Nanobody substitutions against the UPF0122 protein DCR62_05325

The target is the UPF0122 protein DCR62_05325, from the Terrabacteria group.

Target sequence: MMNQNLEKKNHYNILYSYYQDLLTEKQKEVFENYYFEDYSLSEISLALKVSRNAIWDLLKKVERNLDNYENKLHLYQKNINLNKQLDLLKKYVNPEGLKIIEKIKEME

Starting nanobody, numbered sequentially along the chain: QVQLVESGGALVQPGGSLRLSCAASGFISSAVVIRWYRQAPGKEREWVAGMRVRTGSTSYEDSVKGRFTISRDDARNTVYLQMNSLKPEDTAVYYCNVLKRGDYWGQGTQVTVSS

Computed backbone of the complex, before any changes:
Amino acid sequence: MMNQNLEKKNHYNILYSYYQDLLTEKQKEVFENYYFEDYSLSEISLALKVSRNAIWDLLKKVERNLDNYENKLHLYQKNINLNKQLDLLKKYVNPEGLKIIEKIKEME
Amino acid sequence: QVQLVESGGALVQPGGSLRLSCAASGFISSAVVIRWYRQAPGKEREWVAGMRVRTGSTSYEDSVKGRFTISRDDARNTVYLQMNSLKPEDTAVYYCNVLKRGDYWGQGTQVTVSS
């Protein structure tokens, strides 16, 4: 079972993949160091010459922004729902229809 | 939706080299980040190496720096991990990971470093 910390990292990695272009360059840099490369707050603080509290506050703001974007735009939820319906649709189509379904699933 | 298949894992002697490959079904040139992880028996999965696709910036866990190199071939849609100067401590299942509108994982390939 995935623990709460692993679920949190997975959640924000996914939301970041949808919404990163709505973040500032500073927000992206801090997020990526923390979520992509597993650097500690102390390591990021040293590298960027900013206090640990400032890094933490920035990460929390980014997390809130990502959650707010998803709450308003629903890009992740829409993708989940679409793929679920496409999987159900596979039952009712011929091989040419299956090719079209796979093309749709590859659209991003 | 991206499907990932790792290959290249083998049994090698200490000091040897291996190149792992990860074939992807979707374009990796549009991914956000590409990573390799490993999991030794009885241990937690640990990050090994990463590449930020937009910039090409690479990063490595301290114990593999200078020995491992992550790379990609966009024409073949494949990610690589070149592993040199292998040690018994590098024995693990190695996983390819791609973040691209979702977080995708391969099934893993076994690397065993033993005399």

All structures and binding outcomes here are computed predictions, and none has been measured.

What do R52Y and L99V do to the starting nanobody? Prediction: the pair is damaging. Binder R52, in CDR2, forms salt bridges with target E32 and E37 and a hydrogen bond to N33, while binder L99, in CDR3, rests against target N13, S17 and F36. The variant has no reliable binding pose. Tyrosine cannot supply a positive charge, and valine has less reach than leucine, so either could be responsible. The starting design remains the parent sequence, the one on which the next round builds.

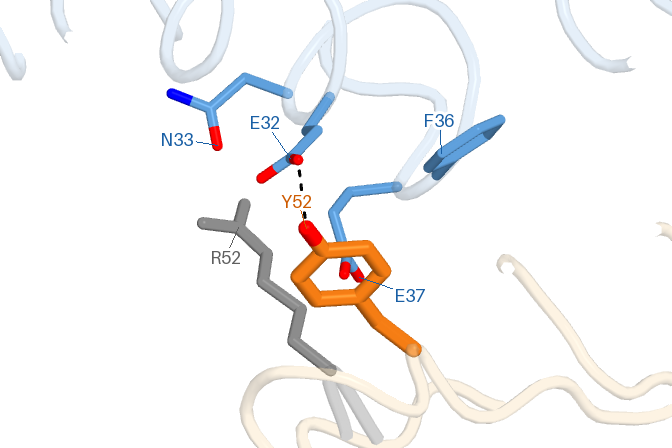
R52Y beside target E32, N33, F36 and E37, with the old side chain in gray, the new one in orange and target residues in blue. The close-ups each come from a single predicted structure, whose polar contacts are dashed; the text goes by what most predictions agree on, which may be fewer bonds.

How does the nanobody respond to V32I with R101K? Prediction: the modelled interface improves. In CDR1, binder V32 touches target Y16, S17 and F36, and the slightly larger isoleucine keeps the latter two. In CDR3, lysine at 101 preserves the arginine's charge and its packing against target Y18 and E108, but not its hydrogen bonds with S17. These contacts do not explain the gain, and neither substitution can be credited alone. Both enter the parent sequence.

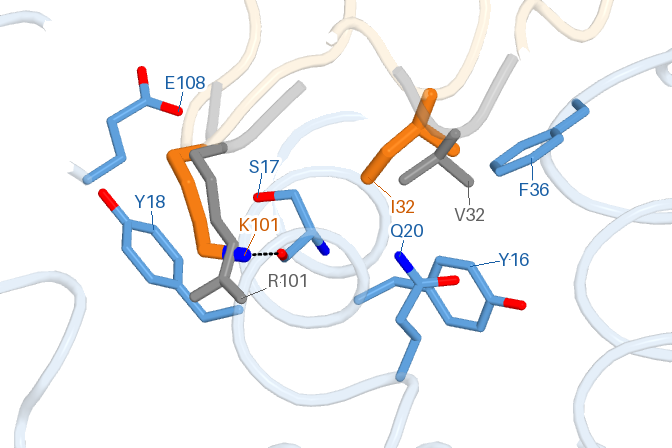
V32I and R101K with target Y16, S17, Y18, Q20, F36 and E108.

What happens with two tyrosines in CDR2, R52Y and S59Y? Prediction: this is expected to be a much weaker binder. In the parent sequence, binder R52 pairs with target E32 and E37, and binder S59 donates a hydrogen bond to E37. With both replaced, the model cannot place the nanobody with confidence. Bulky, neutral rings are probably poor partners for this acidic patch, although R52Y has again arrived with a second change. Neither is kept.

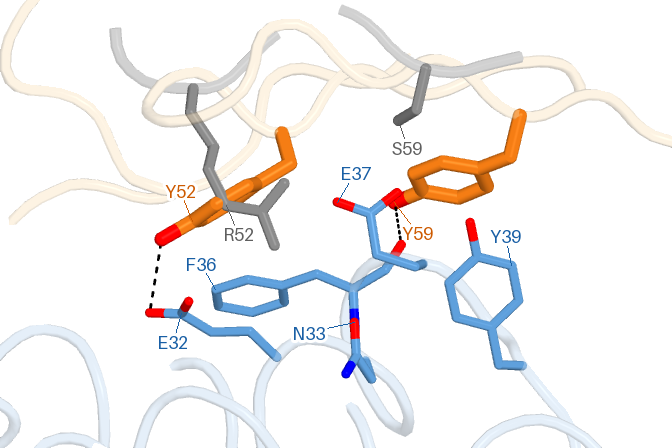
R52Y and S59Y near target E32, N33, F36, E37 and Y39.

What about V33L together with G102E? Prediction: the pair is tolerated, with little overall change. Binder V33 in CDR1 contacts target F36, and leucine reaches N13 as well. In CDR3, the backbone of binder G102 hydrogen bonds to target S17, whereas the glutamate makes no consistent contact. The nanobody also adopts a different pose, so this result does not show that glutamate fits the original arrangement. The parent sequence is unchanged.

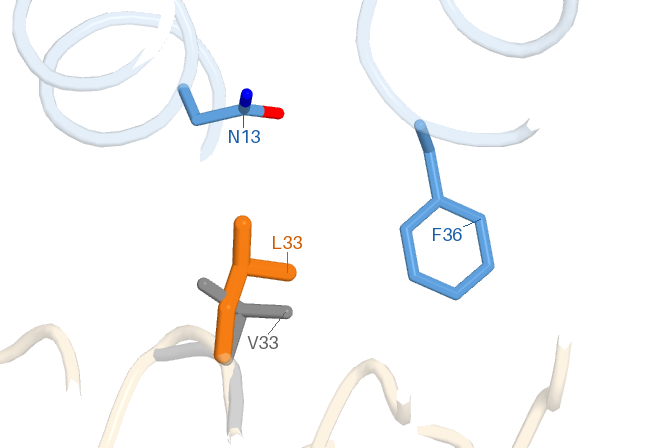
V33L with target N13 and F36, the old binder overlaid on the new pose.

What does G102N do by itself? Prediction: it greatly diminishes binding. The glycine's backbone hydrogen bond to target S17 gives way to a complex with no dependable pose. Glycine takes up little room and allows unusual backbone angles, which may be what lets CDR3 lie so close to the target helix. On that reading, a side chain here is hard to accommodate unless the nanobody shifts, as it does in the variant carrying G102E. Glycine stays.

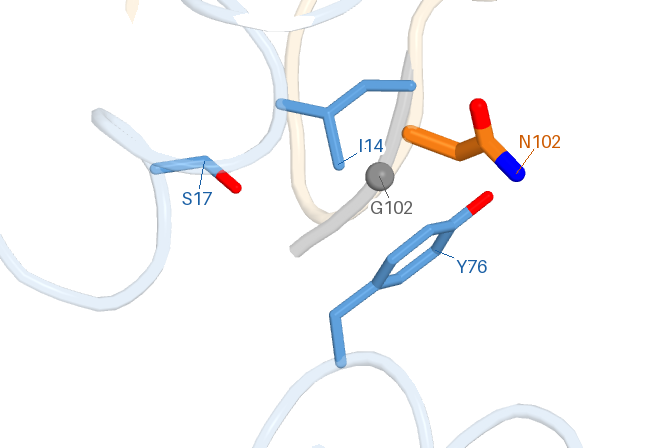
G102N near target I14, S17 and Y76.

How do I32L and R35V fare? Prediction: the variant is about level with the parent sequence by the score. Leucine at binder position 32 sits against target S17 and F36, just as isoleucine does. Binder R35, in CDR1, hydrogen bonds to target N13 and the backbone of Y35, and valine has no lasting contact in its place. Elsewhere, binder Y37 meets target L6, binder Q39 bonds to the backbone of target M1, and binder E44 touches target N3. These additions may offset the lost bonds. The pair is not carried forward.

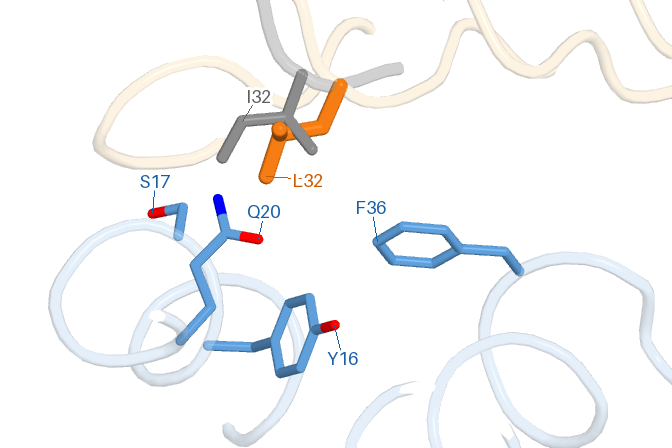
I32L with target Y16, S17, Q20 and F36.

What follows from G102L and D103Y, neighbors in CDR3? Prediction: the modelled interface deteriorates sharply. Before the change, binder G102 bonds through its backbone to target S17 and binder D103 lies against target I14. Afterward, no convincing pose emerges. Losing the glycine could be enough, given the result for G102N, so little can be concluded about tyrosine at 103. Both are dropped.

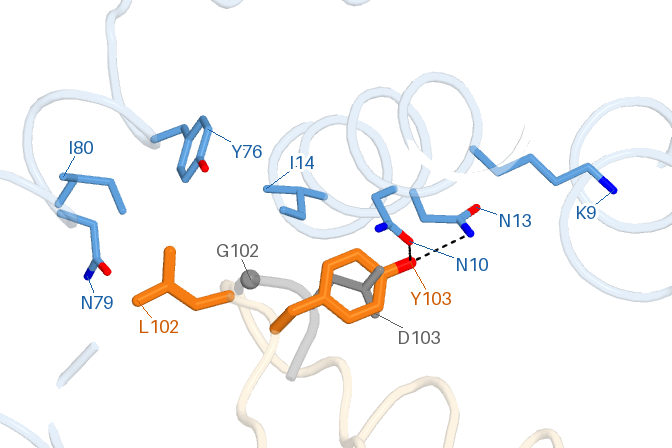
G102L and D103Y among target K9, N10, N13, I14, Y76, N79 and I80.

What is the effect of S59H alone? Prediction: it is tolerated, leaving binding essentially unchanged. Binder S59 hydrogen bonds to target E37, and histidine packs against the same glutamate instead. That particular hydrogen bond therefore appears dispensable, at least when another contact replaces it. The parent sequence retains serine.

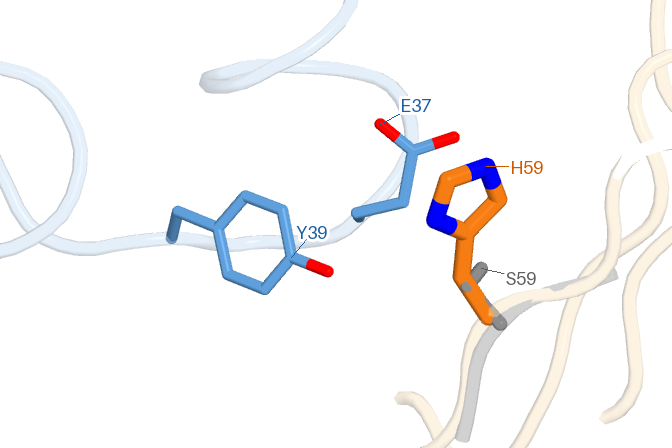
S59H beside target E37 and Y39.

And K100Y, in CDR3? Prediction: it is severely damaging. Binder K100 lies against target E108, the last residue of the chain, and the tyrosine variant cannot be positioned reliably. The substitution both removes a positive charge near an acidic residue and puts a rigid ring in a loop that runs close to the target. This round cannot separate those effects. Lysine is retained.

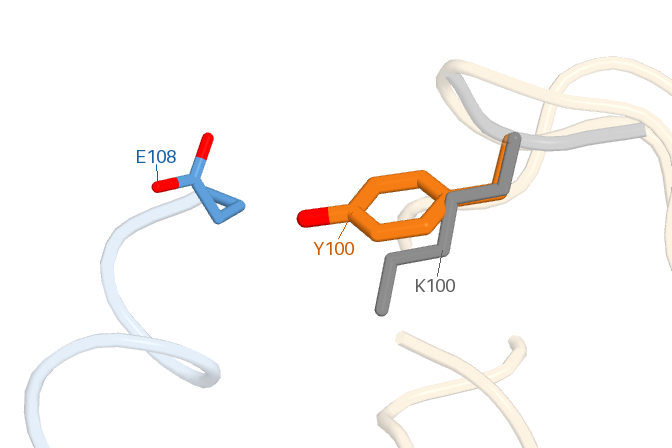
K100Y with target E108.

What does I32N do in CDR1? Prediction: the result is expected to be a far weaker binder. Binder I32 nestles against target S17 and F36, while asparagine leaves the pose uncertain. The two side chains are of broadly similar size, but an amide is a poor match for the nonpolar face of a phenylalanine. Since valine, isoleucine and leucine all support a pose, this spot probably needs hydrophobic character. Isoleucine stays.

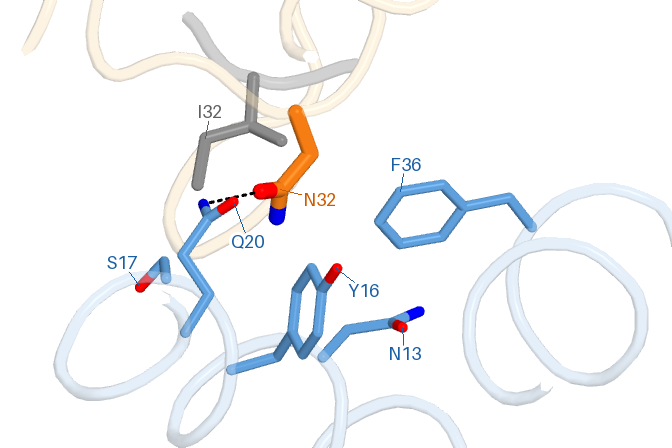
I32N near target N13, Y16, S17, Q20 and F36.

Where do F27P and D103F leave the design? Prediction: it is neither superior nor inferior by the score. Binder position 27, in CDR1, has no persistent target contact as either residue. At binder position 103, phenylalanine extends the aspartate's contact with target I14 to N10 and N13, and binder E44 also comes to touch target N3. The wider contact brings no net gain, perhaps because the ring fits imperfectly or because proline carries a cost of its own. Neither is adopted.

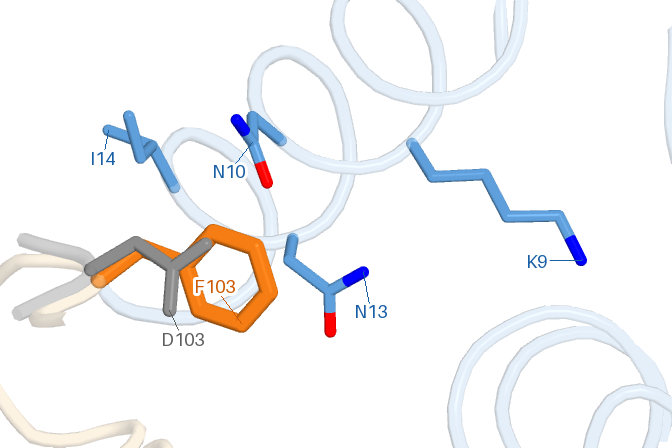
D103F with target K9, N10, N13 and I14.

What comes of R52K with L99S? Prediction: binding is greatly diminished. The parent sequence has salt bridges from binder R52 to target E32 and E37, and packing from binder L99 onto target N13, S17 and F36. The variant has no trustworthy pose. Lysine keeps the charge but lacks the broad guanidinium group that helps arginine span two carboxylates, and serine gives up most of leucine's nonpolar surface. Either loss may matter, and both original residues remain.

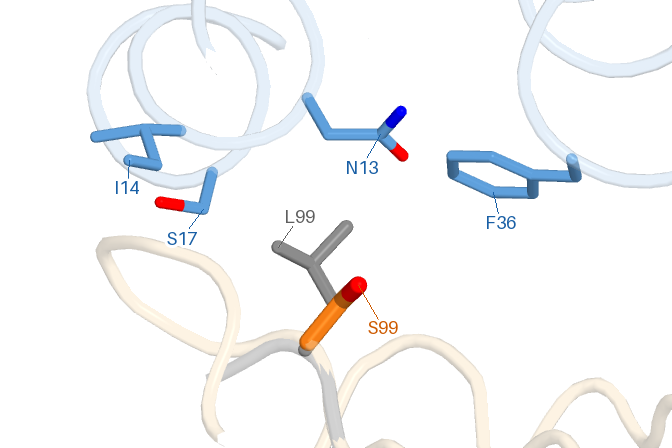
L99S near target N13, I14, S17 and F36, with the variant overlaid on the earlier design's pose.

How does I32M compare? Prediction: it is markedly inferior by the score. Methionine keeps the isoleucine's contacts with target S17 and F36 and adds Y16, and binder R35 gains a bond to the backbone of target F36. However, binder R35 loses its hydrogen bond to target N13, binder L99 leaves target S17, and binder Q1 leaves target N83. The long, flexible side chain may nudge its neighbors out of place, suggesting that shape matters here as well as hydrophobicity. The parent sequence keeps I32.

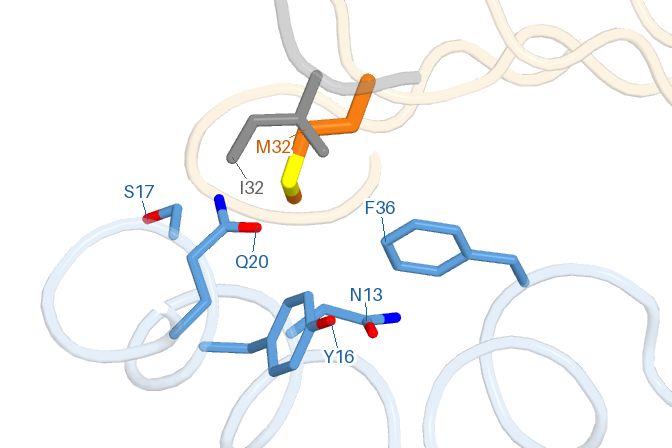
I32M with target N13, Y16, S17, Q20 and F36.

What if S59M is combined with K100S? Prediction: the modelled interface deteriorates badly. Binder S59 had its hydrogen bond to target E37 and binder K100 its contact with target E108, but the variant finds no secure pose. Both substitutions remove a polar partner from an acidic residue. Because histidine is tolerated at 59, the missing serine bond alone seems an unlikely explanation, and the cause is unresolved. Neither goes forward.

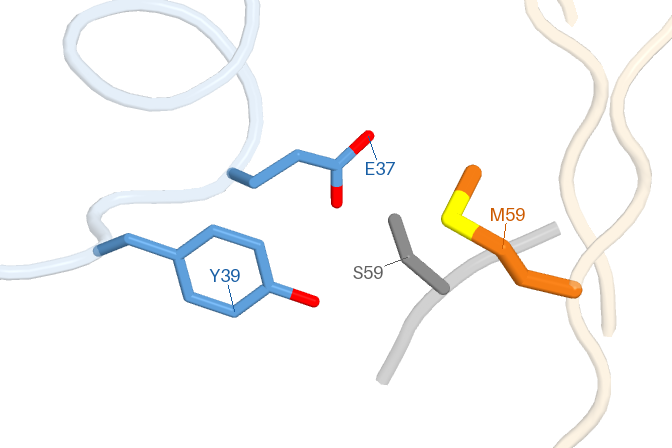
S59M beside target E37 and Y39.

What does D103L do on its own? Prediction: it strongly boosts binding. Binder D103 holds a charged carboxylate against the hydrophobic target I14. Leucine packs on both I14 and N10, although binder R35 loses its bond to the backbone of target Y35. The likely benefit is that a nonpolar side chain now covers I14 without the cost of stripping water from a charge. Phenylalanine, tried alongside F27P, gave no such gain, so leucine's shape may count too. D103L joins the parent sequence.

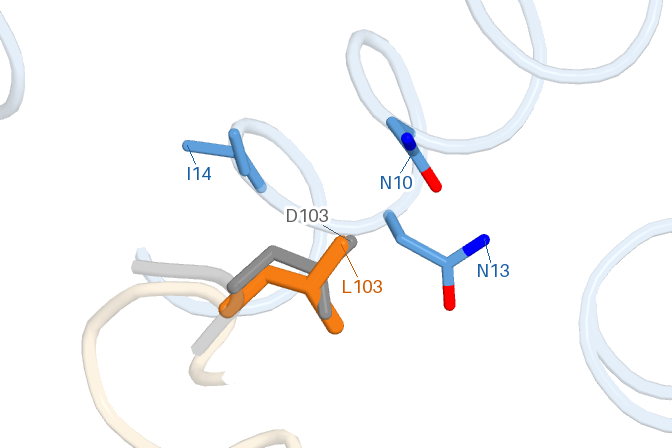
D103L with target N10, N13 and I14.

How do I32P and L103R affect this parent sequence? Prediction: they are highly damaging. Binder I32 packs against target S17 and F36, and binder L103 against target N10 and I14. With both replaced, the pose becomes unreliable. Proline constrains the CDR1 backbone, and arginine brings a charge back beside I14, so each is a plausible cause. Both are discarded.

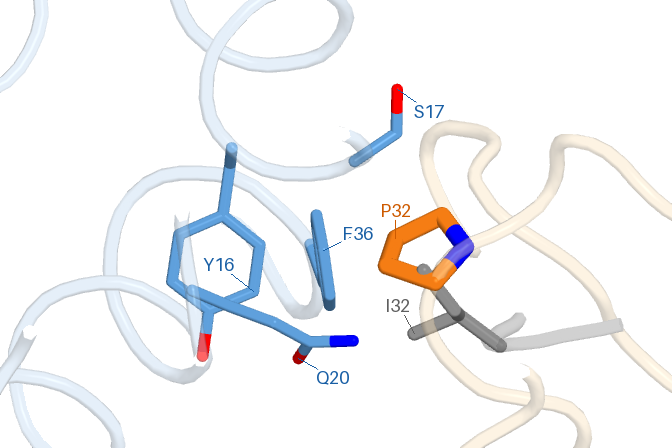
I32P near target Y16, S17, Q20 and F36.

What about K101W with G102I? Prediction: this is expected to be a much weaker binder. Tryptophan keeps binder K101's contacts with target S17 and Y18, reaches E108 and adds a backbone hydrogen bond to Y18. Isoleucine at 102 only grazes target I14, Y76 and I80, and the backbone bonds from binder positions 100 and 102 to target S17 both disappear.

Further away, binder R35, R52 and L103 gain contacts with target Y35, E32 and N13 respectively, while binder Q1 and E44 lose theirs with target N83 and M2. The new contacts apparently do not make up for loosening CDR3's hold on S17, though the two substitutions cannot be judged separately. Neither is kept.

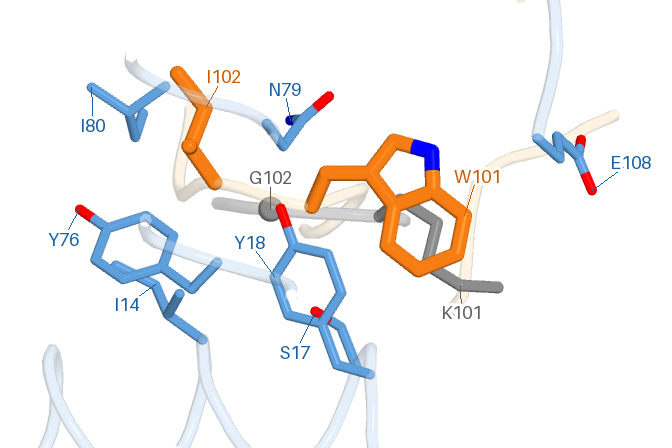
K101W and G102I among target I14, S17, Y18, Y76, N79, I80 and E108.

What does K100S do by itself? Prediction: it is tolerated, with no clear change. In the current parent sequence, binder K100 hydrogen bonds to target S17 through its backbone, and serine does the same. Binder R35 also regains its bond to the backbone of target Y35. The lysine's charge thus seems unnecessary here, which hints that bulk was the trouble with K100Y and that methionine contributed to the result for S59M with K100S. Both of those rounds used an earlier parent sequence, so the comparison is tentative. K100 is retained.

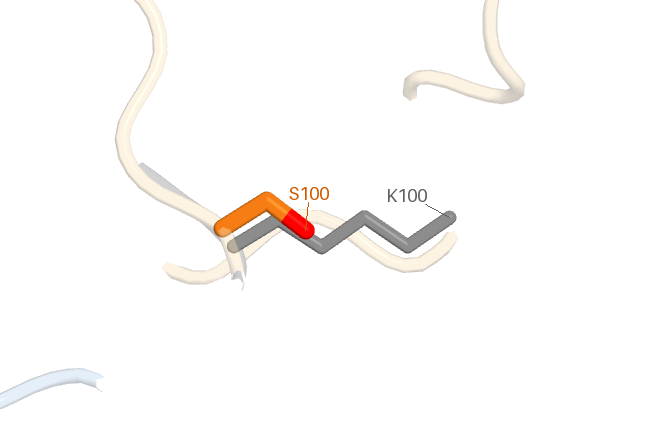
K100S, with no target residue close enough to be drawn.

The best design overall carries V32I, R101K and D103L. It is predicted to be a far stronger binder than the starting nanobody, with a confidently modelled interface.

Final sequence: QVQLVESGGALVQPGGSLRLSCAASGFISSAIVIRWYRQAPGKEREWVAGMRVRTGSTSYEDSVKGRFTISRDDARNTVYLQMNSLKPEDTAVYYCNVLKKGLYWGQGTQVTVSS

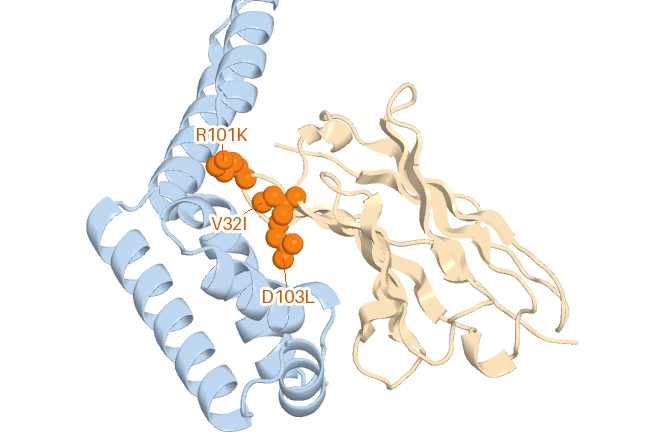
The whole final complex, with the target in pale blue, the binder in pale orange and the side chains that differ from the start as orange spheres.

Against this target, the predictions favor nonpolar side chains of moderate size on the helical surface. The clearest case is leucine at binder position 103, covering target N10 and I14. Binder I32, V33 and L99 gather around target F36, and position 32 does best with a branched hydrophobic residue such as isoleucine or leucine. The predictions also favor a CDR3 that lies close enough for the backbone at 100 and 102 to bond to target S17, with glycine at 102, lysine or serine at 100, and K101 against target Y18.

At the acidic patch of target E32 and E37, the models favor keeping binder R52, although it was only ever replaced alongside another residue. Serine or histidine serves at binder position 59, and framework residues Q1, E44 and W47 add further contacts. The changes to avoid, by these predictions, are asparagine or methionine at 32, tyrosine at 100, a side chain at 102 in this pose, and probably any charge facing target I14.